The target is a bacterial squalene cyclase, possibly just one domain of it.

Target sequence: MTDCGSVIDWLLDSDPSIRWQVKRDLLDAQESEWRVERAKVETEGWGARLLSYQDEDGQWAGGSFVPADFEPREWKERGQPWTATCFSLTQLRELGLDPASDRAARTVELIGANSRWDEGGQPYWEGEIEECINGRTVADGAYFGVDVSPIVARLIDER

Starting binder, a 74-residue minibinder: MNKEEILEAVFEEAREEIRNNPNHRKAARLFKFILLKLGPFGDDDIFPPEELHEEYSDLFDDFLDDILEELESS

Predicted starting complex, target first:
Amino acid sequence: MTDCGSVIDWLLDSDPSIRWQVKRDLLDAQESEWRVERAKVETEGWGARLLSYQDEDGQWAGGSFVPADFEPREWKERGQPWTATCFSLTQLRELGLDPASDRAARTVELIGANSRWDEGGQPYWEGEIEECINGRTVADGAYFGVDVSPIVARLIDER
Amino acid sequence: MNKEEILEAVFEEAREEIRNNPNHRKAARLFKFILLKLGPFGDDDIFPPEELHEEYSDLFDDFLDDILEELESS
């Protein structure tokens, strides 16, 4: 506990996304206390910065998994960019963007309308071919309140 | 110690805490929050994480795979 207390103080001196989750999950703080901090995820720090990169169609970098301006030579030189929609949505979940917020609801609605997987071209919330990508997509969809039954069915069929 | 060595030490400390903590849920949450603080948002640079990914991609990929496998296996 003493060592955890030191690390906990270090974590509390950080972004709102870390503070609200530490208060809720590690300190068992009252809901009113950590909700104040959680609300800051959309408007301050890392969450606000990530949301500032979201396009009008709800996507990031113009693509579901591969950015719209994908250049294989550039990726070999600089590494794979983690900038597209599926990675950004996972990061919003990790930061704890409130799934009940108007921004979250609009985001998942726009992604469903506009985002398509490169393999097969199917709508985002119908899932990808890759099992690992679909596992992420189920977790993100469940967090944001999307019906992920089509993806779960695909994962069961791929056993 | 460079950034990669710091990350490896923090990951190992967190894995040890999870291994030894009788409350596995709180230990796993502690590990997650350490990764969030030290991850792509760890300096003043703004998302996306492609610059950080170049230096630490294997560590992040291994962590993401571990978490995704645990979620899919549950």
């Amino acid at each position: 506990m003493t060592d955890c207390g030191s690390v906990i103080d270090w974590l509390l001196d950080s972004d709102p996304s870390i503070r609200w989750q530490v208060k809720r999950d590690l300190l068992d703080a009252q809901e009113s206390e950590w909700r104040v901090e959680r609300a800051k995820v959309e408007t301050e720090g890392w969450g606000a910065r990530l949301l500032s990169y979201q396009d009008e169609d709800g996507q990031w970098a113009g693509g579901s998994f591969v950015p719209a301006d994908f250049e294989p030579r550039e990726w070999k030189e600089r590494g794979q960019p983690w900038t597209a929609t599926c990675f950004s949505l996972t990061q919003l979940r990790e930061l704890g963007l409130d799934p009940a917020s108007d921004r979250a609801a609009r985001t998942v609605e726009l992604i469903g309308a506009n985002s398509r997987w490169d393999e097969g071209g199917q709508p985002y919330w119908e899932g990808e071919i890759e099992e690992c990508i679909n596992g992420r997509t189920v977790a993100d969809g469940a967090y944001f309140g999307v019906d992920v039954s089509p993806i779960v069915a695909r994962l069961i069929d791929e056993r | 110690m460079n950034k990669e060595e710091i990350l490896e030490a923090v990951f190992e400390e967190a894995r040890e805490e999870i291994r030894n903590n009788p409350n596995h849920r709180k230990a796993a949450r502690l590990f997650k929050f350490i990764l969030l603080k030290l991850g792509p948002f760890g300096d003043d640079d703004i998302f996306p994480p492609e610059e950080l990914h170049e230096e630490y991609s294997d560590l992040f990929d291994d962590f993401l795979d571990d978490i995704l496998e645990e979620l899919e296996s549950s």

The site is mostly helical. It includes the target's hydrophobic V7, W10, L11, I18, V22, L26, W46 and L95, along with charged D25, D28 and E94. All structures and binding effects here are inferred by computation, not observed in experiments. Mutations always refer to the binder, and each mutant is built on and compared with the best design so far.

## F47L+P49A

As a variant of the starting design, F47L+P49A is predicted to be an equally effective binder. Loop residue 47 trades packing against target Q91 for target L50, a reasonable partner for leucine. Position 49, in helix 3, loses only a glancing contact with Q91.

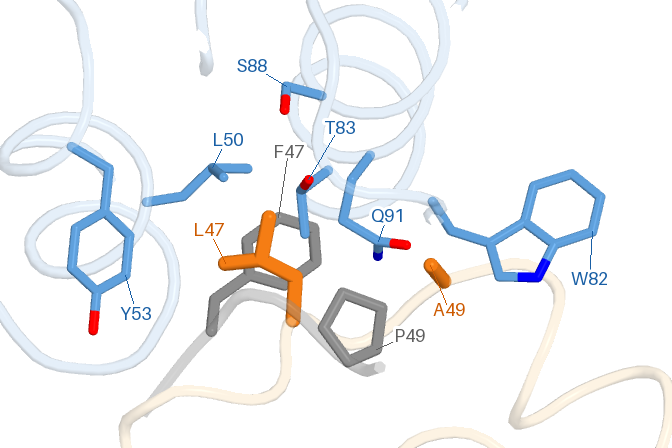
F47L+P49A near target L50 and Q91, with old side chains gray, new ones orange and target residues blue. These views use one predicted model apiece and draw its polar contacts as dashes; the discussion ignores those that don't recur across predictions.

## E51R

When you put E51R into the binder, predicted affinity holds. Neither side chain makes lasting contact from this spot in helix 3, which probably explains why reversing the charge is tolerated.

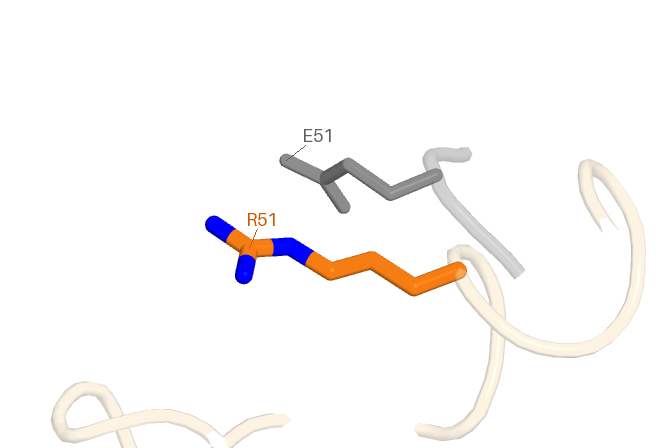
E51R, with no target residue close enough to draw.

## E17S+I34M+E72L

Predicted binding after E17S+I34M+E72L is weaker, and the mutant has no reliable pose. I34, in helix 2, had packed against target V7 and W10, while E17 only grazed target C4 and E72 had no steady partner. Disturbed packing at 34 is a plausible cause, but the three mutations cannot be separated.

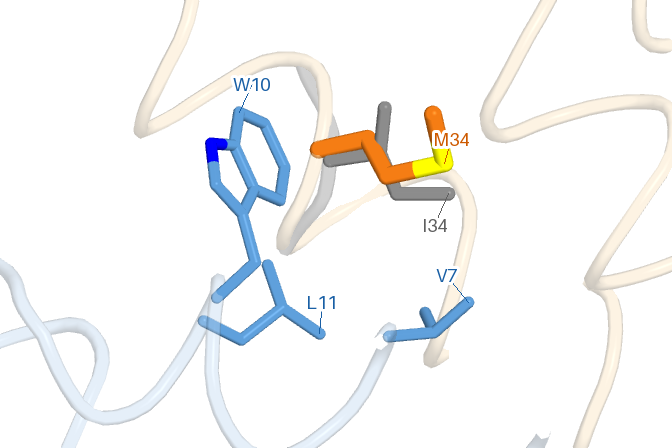
I34M beside target V7, W10 and L11.

## F41V+F47G+L64M

F41V+F47G+L64M is modelled as an equally effective binder, though its pose shifts. In the loop, F41 covered target W46, Q91 and L95, whereas the smaller valine reaches only W46. G47 gives up Q91, and position 64 stays off the interface. Apparently neither loop phenylalanine is essential.

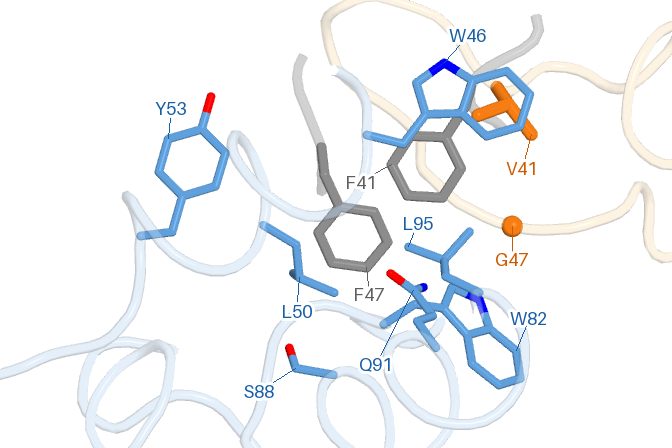
F41V and F47G near target W46, Q91 and L95.

## H53L

With H53L in the binder, predicted affinity falls, and no dependable pose emerges. The histidine, in helix 3, had no steady contact with the target, so the contacts don't explain the loss.

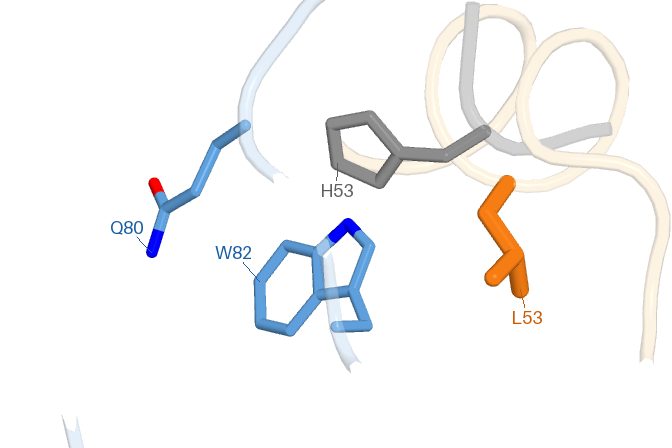
H53L overlaid on the earlier pose, near target Q80 and W82.

## L68H

Computed binding after L68H is about the same. This helix 3 position is off the interface before and after, so the more polar side chain probably changes little for the target.

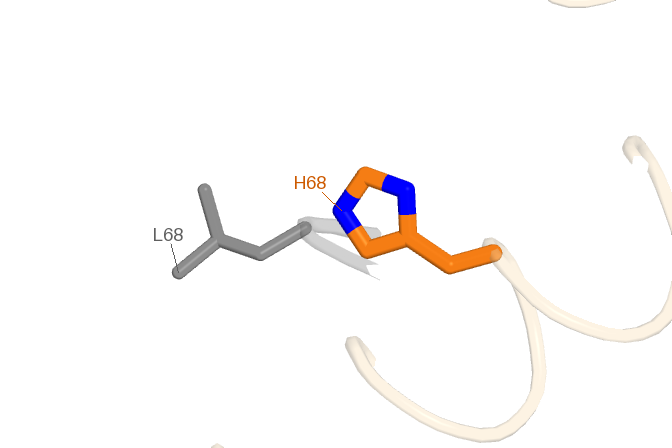
L68H, with no target residue within drawing range.

## L36I+I46N+L71Y

The L36I+I46N+L71Y mutant is expected to bind about as well as the starting design. In helix 2, I36 keeps target I18 and adds W46. In the loop, N46 loses the packing against target Y53, while binder D44 gains a salt bridge to target R49. Position 71 remains unengaged. The gains and the loss may cancel.

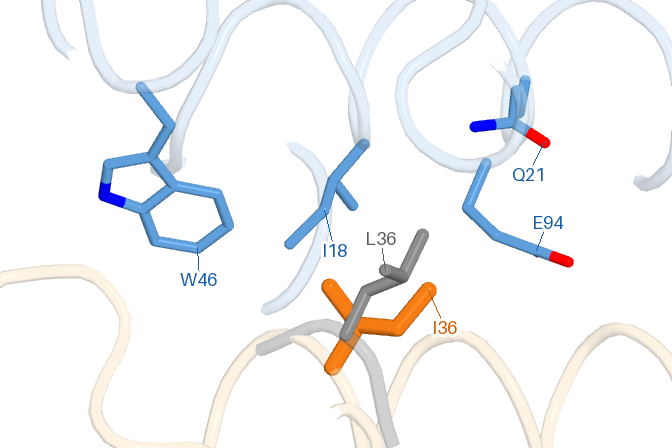
L36I near target I18 and W46.

## L30E+F47I+E50K

When you introduce L30E+F47I+E50K, predicted affinity falls sharply, leaving no trustworthy pose. L30, in helix 2, had packed against target L26, and a carboxylate suits that greasy neighbor poorly. That makes L30E the likeliest culprit, since position 47 has tolerated leucine and glycine and E50 had no steady contact, but it is not tested alone.

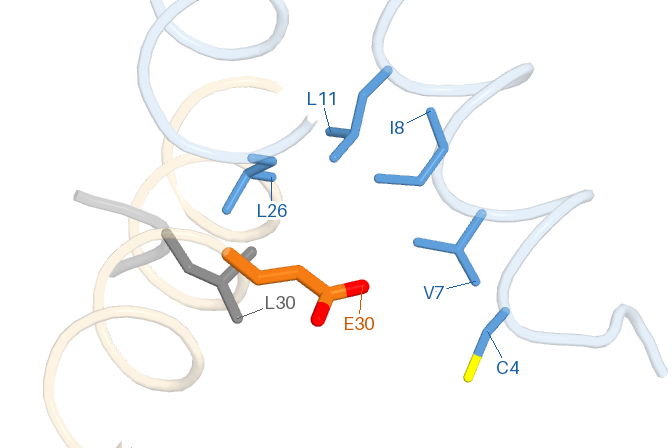
L30E near target V7, L11 and L26.

## E17F

Predicted binding after E17F is stronger. The glutamate in helix 1 merely brushed target C4, whereas phenylalanine packs against target I8 and L26, probably burying more hydrophobic surface. Binder K26 also gains a hydrogen bond to the backbone of target L26. This becomes the best design so far.

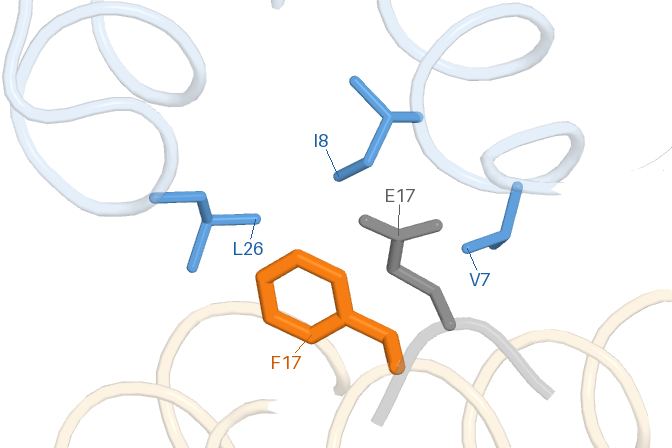
E17F beside target V7, I8 and L26.

## F33L+P40F

As a variant of the E17F design, F33L+P40F is predicted to bind equally well. In helix 2, L33 keeps target L11, Q21, V22 and L26, dropping only D25. F40 reaches target W46 and L95, where proline had no steady contact, and binder L36 picks up L95.

However, binder L36 and F41 both lose target W46, and binder G42 loses its backbone hydrogen bond to target R49. The new ring may simply displace existing contacts. Neither mutation is kept from this mutant.

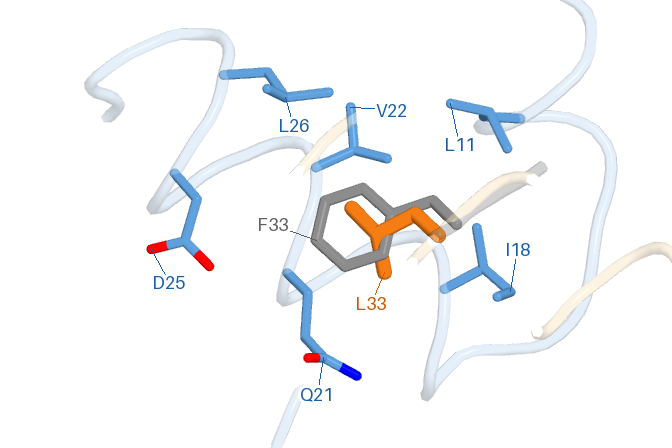
F33L among target L11, Q21, V22 and L26.

## F33E+L38I

Put F33E+L38I into the binder and predicted affinity drops steeply. I38 still packs against target W10, as leucine did, but E33 loses the whole patch that phenylalanine covered. Binder I34 gains target L11, while binder E13 and G42 lose target S6 and R49, respectively. The likely problem is a negative charge facing hydrophobic residues and the acidic target D25.

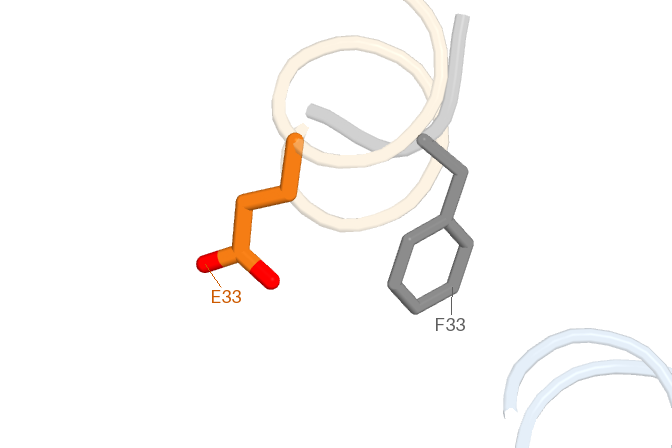
F33E, with no target residue near enough to show.

## F33L+H53Y

Modelled binding after F33L+H53Y is stronger, so both mutations join E17F in the best design so far. Leucine again keeps all of position 33's partners except target D25. The new tyrosine, like the histidine, has no steady contact, and binder E13 loses its hydrogen bond to target S6 while binder L36 loses target W46. The contacts don't account for the gain, and neither mutation is tested alone.

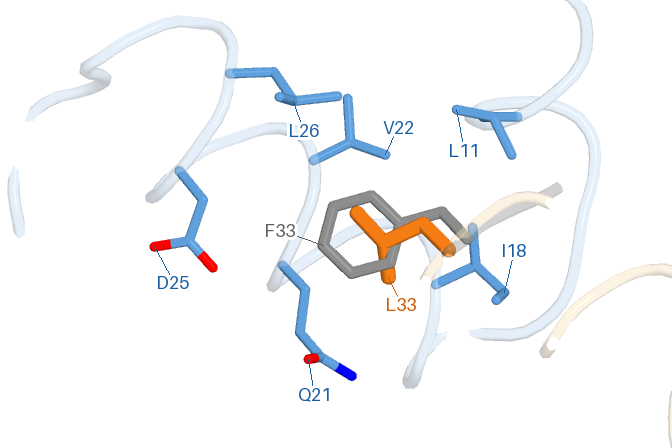
F33L facing target L11, I18, V22 and L26.

## E13D+I34Q

Against the best design so far, E13D+I34Q is predicted to be a much weaker binder, and the pose moves. In helix 1, E13 packed against target S6 and V7 and hydrogen-bonded to the V7 backbone, but the shorter aspartate touches only target M1. Q34 keeps target W10, adds L11, and hydrogen-bonds to S14 and the W10 backbone.

Elsewhere, binder V10 loses target W10, binder F17 gains target L11, and binder K26 leaves target L26 for a salt bridge with D25. The new polar contacts apparently cannot replace the original fit, and either mutation could be responsible.

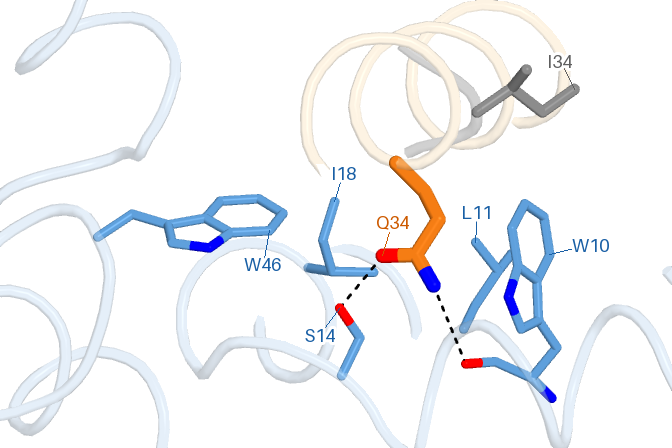
I34Q near target W10, L11 and S14.

## V10M+K26R

When you add V10M+K26R, computed affinity falls. M10, in helix 1, keeps target W10 and adds V7. R26, in helix 2, still packs against target L26 but loses lysine's hydrogen bond to that backbone and its salt bridge to target D28. Those losses may outweigh the gains, which include binder R29 on target L26, binder P49 on target E94 and a salt bridge from binder E50 to target R136.

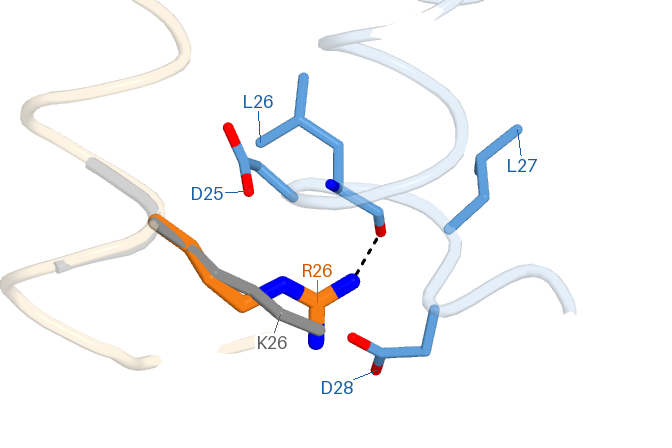
K26R near target D25, L26 and D28.

## L7I+P40F+F41A

Predicted binding after L7I+P40F+F41A is stronger, and all three are carried forward. Position 7, in helix 1, stays off the interface. A41 gives up phenylalanine's packing against target W46 and Q91, plus a backbone hydrogen bond to W46. F40 now covers both residues and target L95, and binder K37 gains W46.

P40F brought no net gain when F41 was present, so one ring here may fit better than two, though the mutants differ elsewhere too.

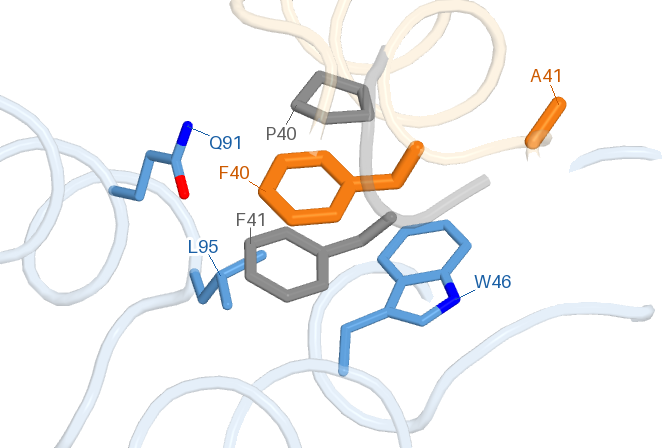
P40F and F41A beside target W46, Q91 and L95.

## L36F+E51S

As a variant of the best design so far, L36F+E51S is predicted to be a weaker binder. F36 keeps target I18 and L95 but loses E94. Binder F40 loses target Q91 and L95, and binder K37 loses target W46, perhaps through crowding.

E51, unengaged in the starting design, had come to pack against target W82 and hydrogen-bond to it, and serine does neither. New packing by binder I46 on target R49, and binder F47 on target L50 and T83, apparently fails to compensate.

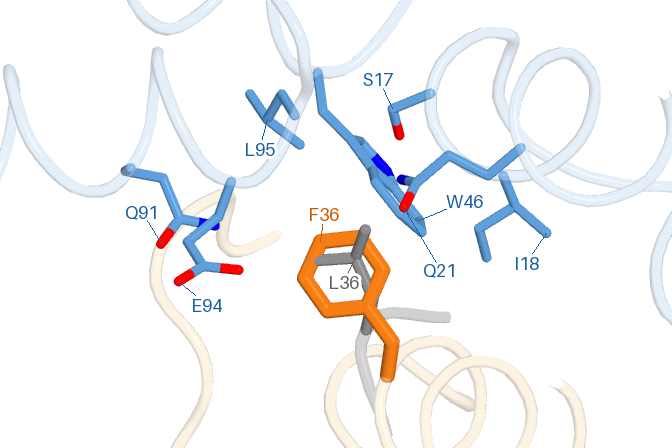
L36F near target I18, E94 and L95.

## The final design

The best design overall carries L7I+E17F+F33L+P40F+F41A+H53Y. It is predicted to bind far better than the starting design, with a confidently modelled interface.

Final sequence: MNKEEIIEAVFEEAREFIRNNPNHRKAARLFKLILLKLGFAGDDDIFPPEELYEEYSDLFDDFLDDILEELESS

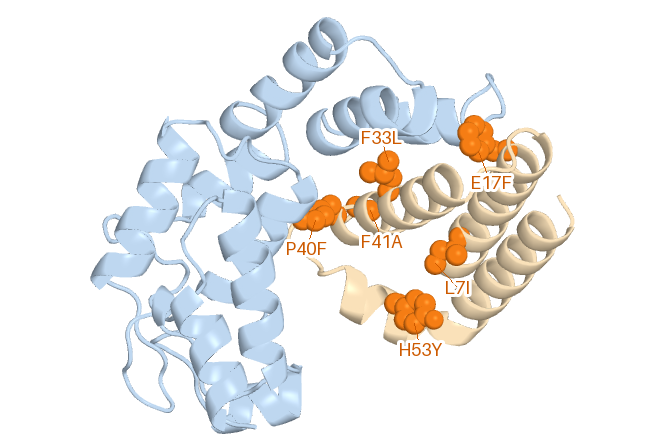
The final complex, with the target pale blue, the binder pale orange and the changed side chains as orange spheres.

## What this target wants

The predictions favor a hydrophobic face on helix 2, extended by helix 1. That means phenylalanine at binder 17 against target V7 and I8, and leucines at 30 and 33 against the patch formed by target V7, L11, V22 and L26. Binder V10, I34 and L38 cover target W10. Binder L36 sits against target I18 and L95, and a single ring at 40 covers target W46, Q91 and L95.

Around this core, the models favor long charged side chains. Binder K26, R29, K32 and E50 pair with target D28, D25, E94 and R136, respectively. Binder E13 hydrogen-bonds to the backbone of target V7, binder K37 to that of target W10 and D13, and binder E51 to target W82. Tyrosine at binder 53 appears in a favored mutant while leucine is disfavored, for unclear reasons.

Above all, the predictions argue against acids at 30 or 33. They also caution against shortening E13 or E51, replacing I34 or K26, and enlarging L36, although each of these warnings comes from mutants with several changes.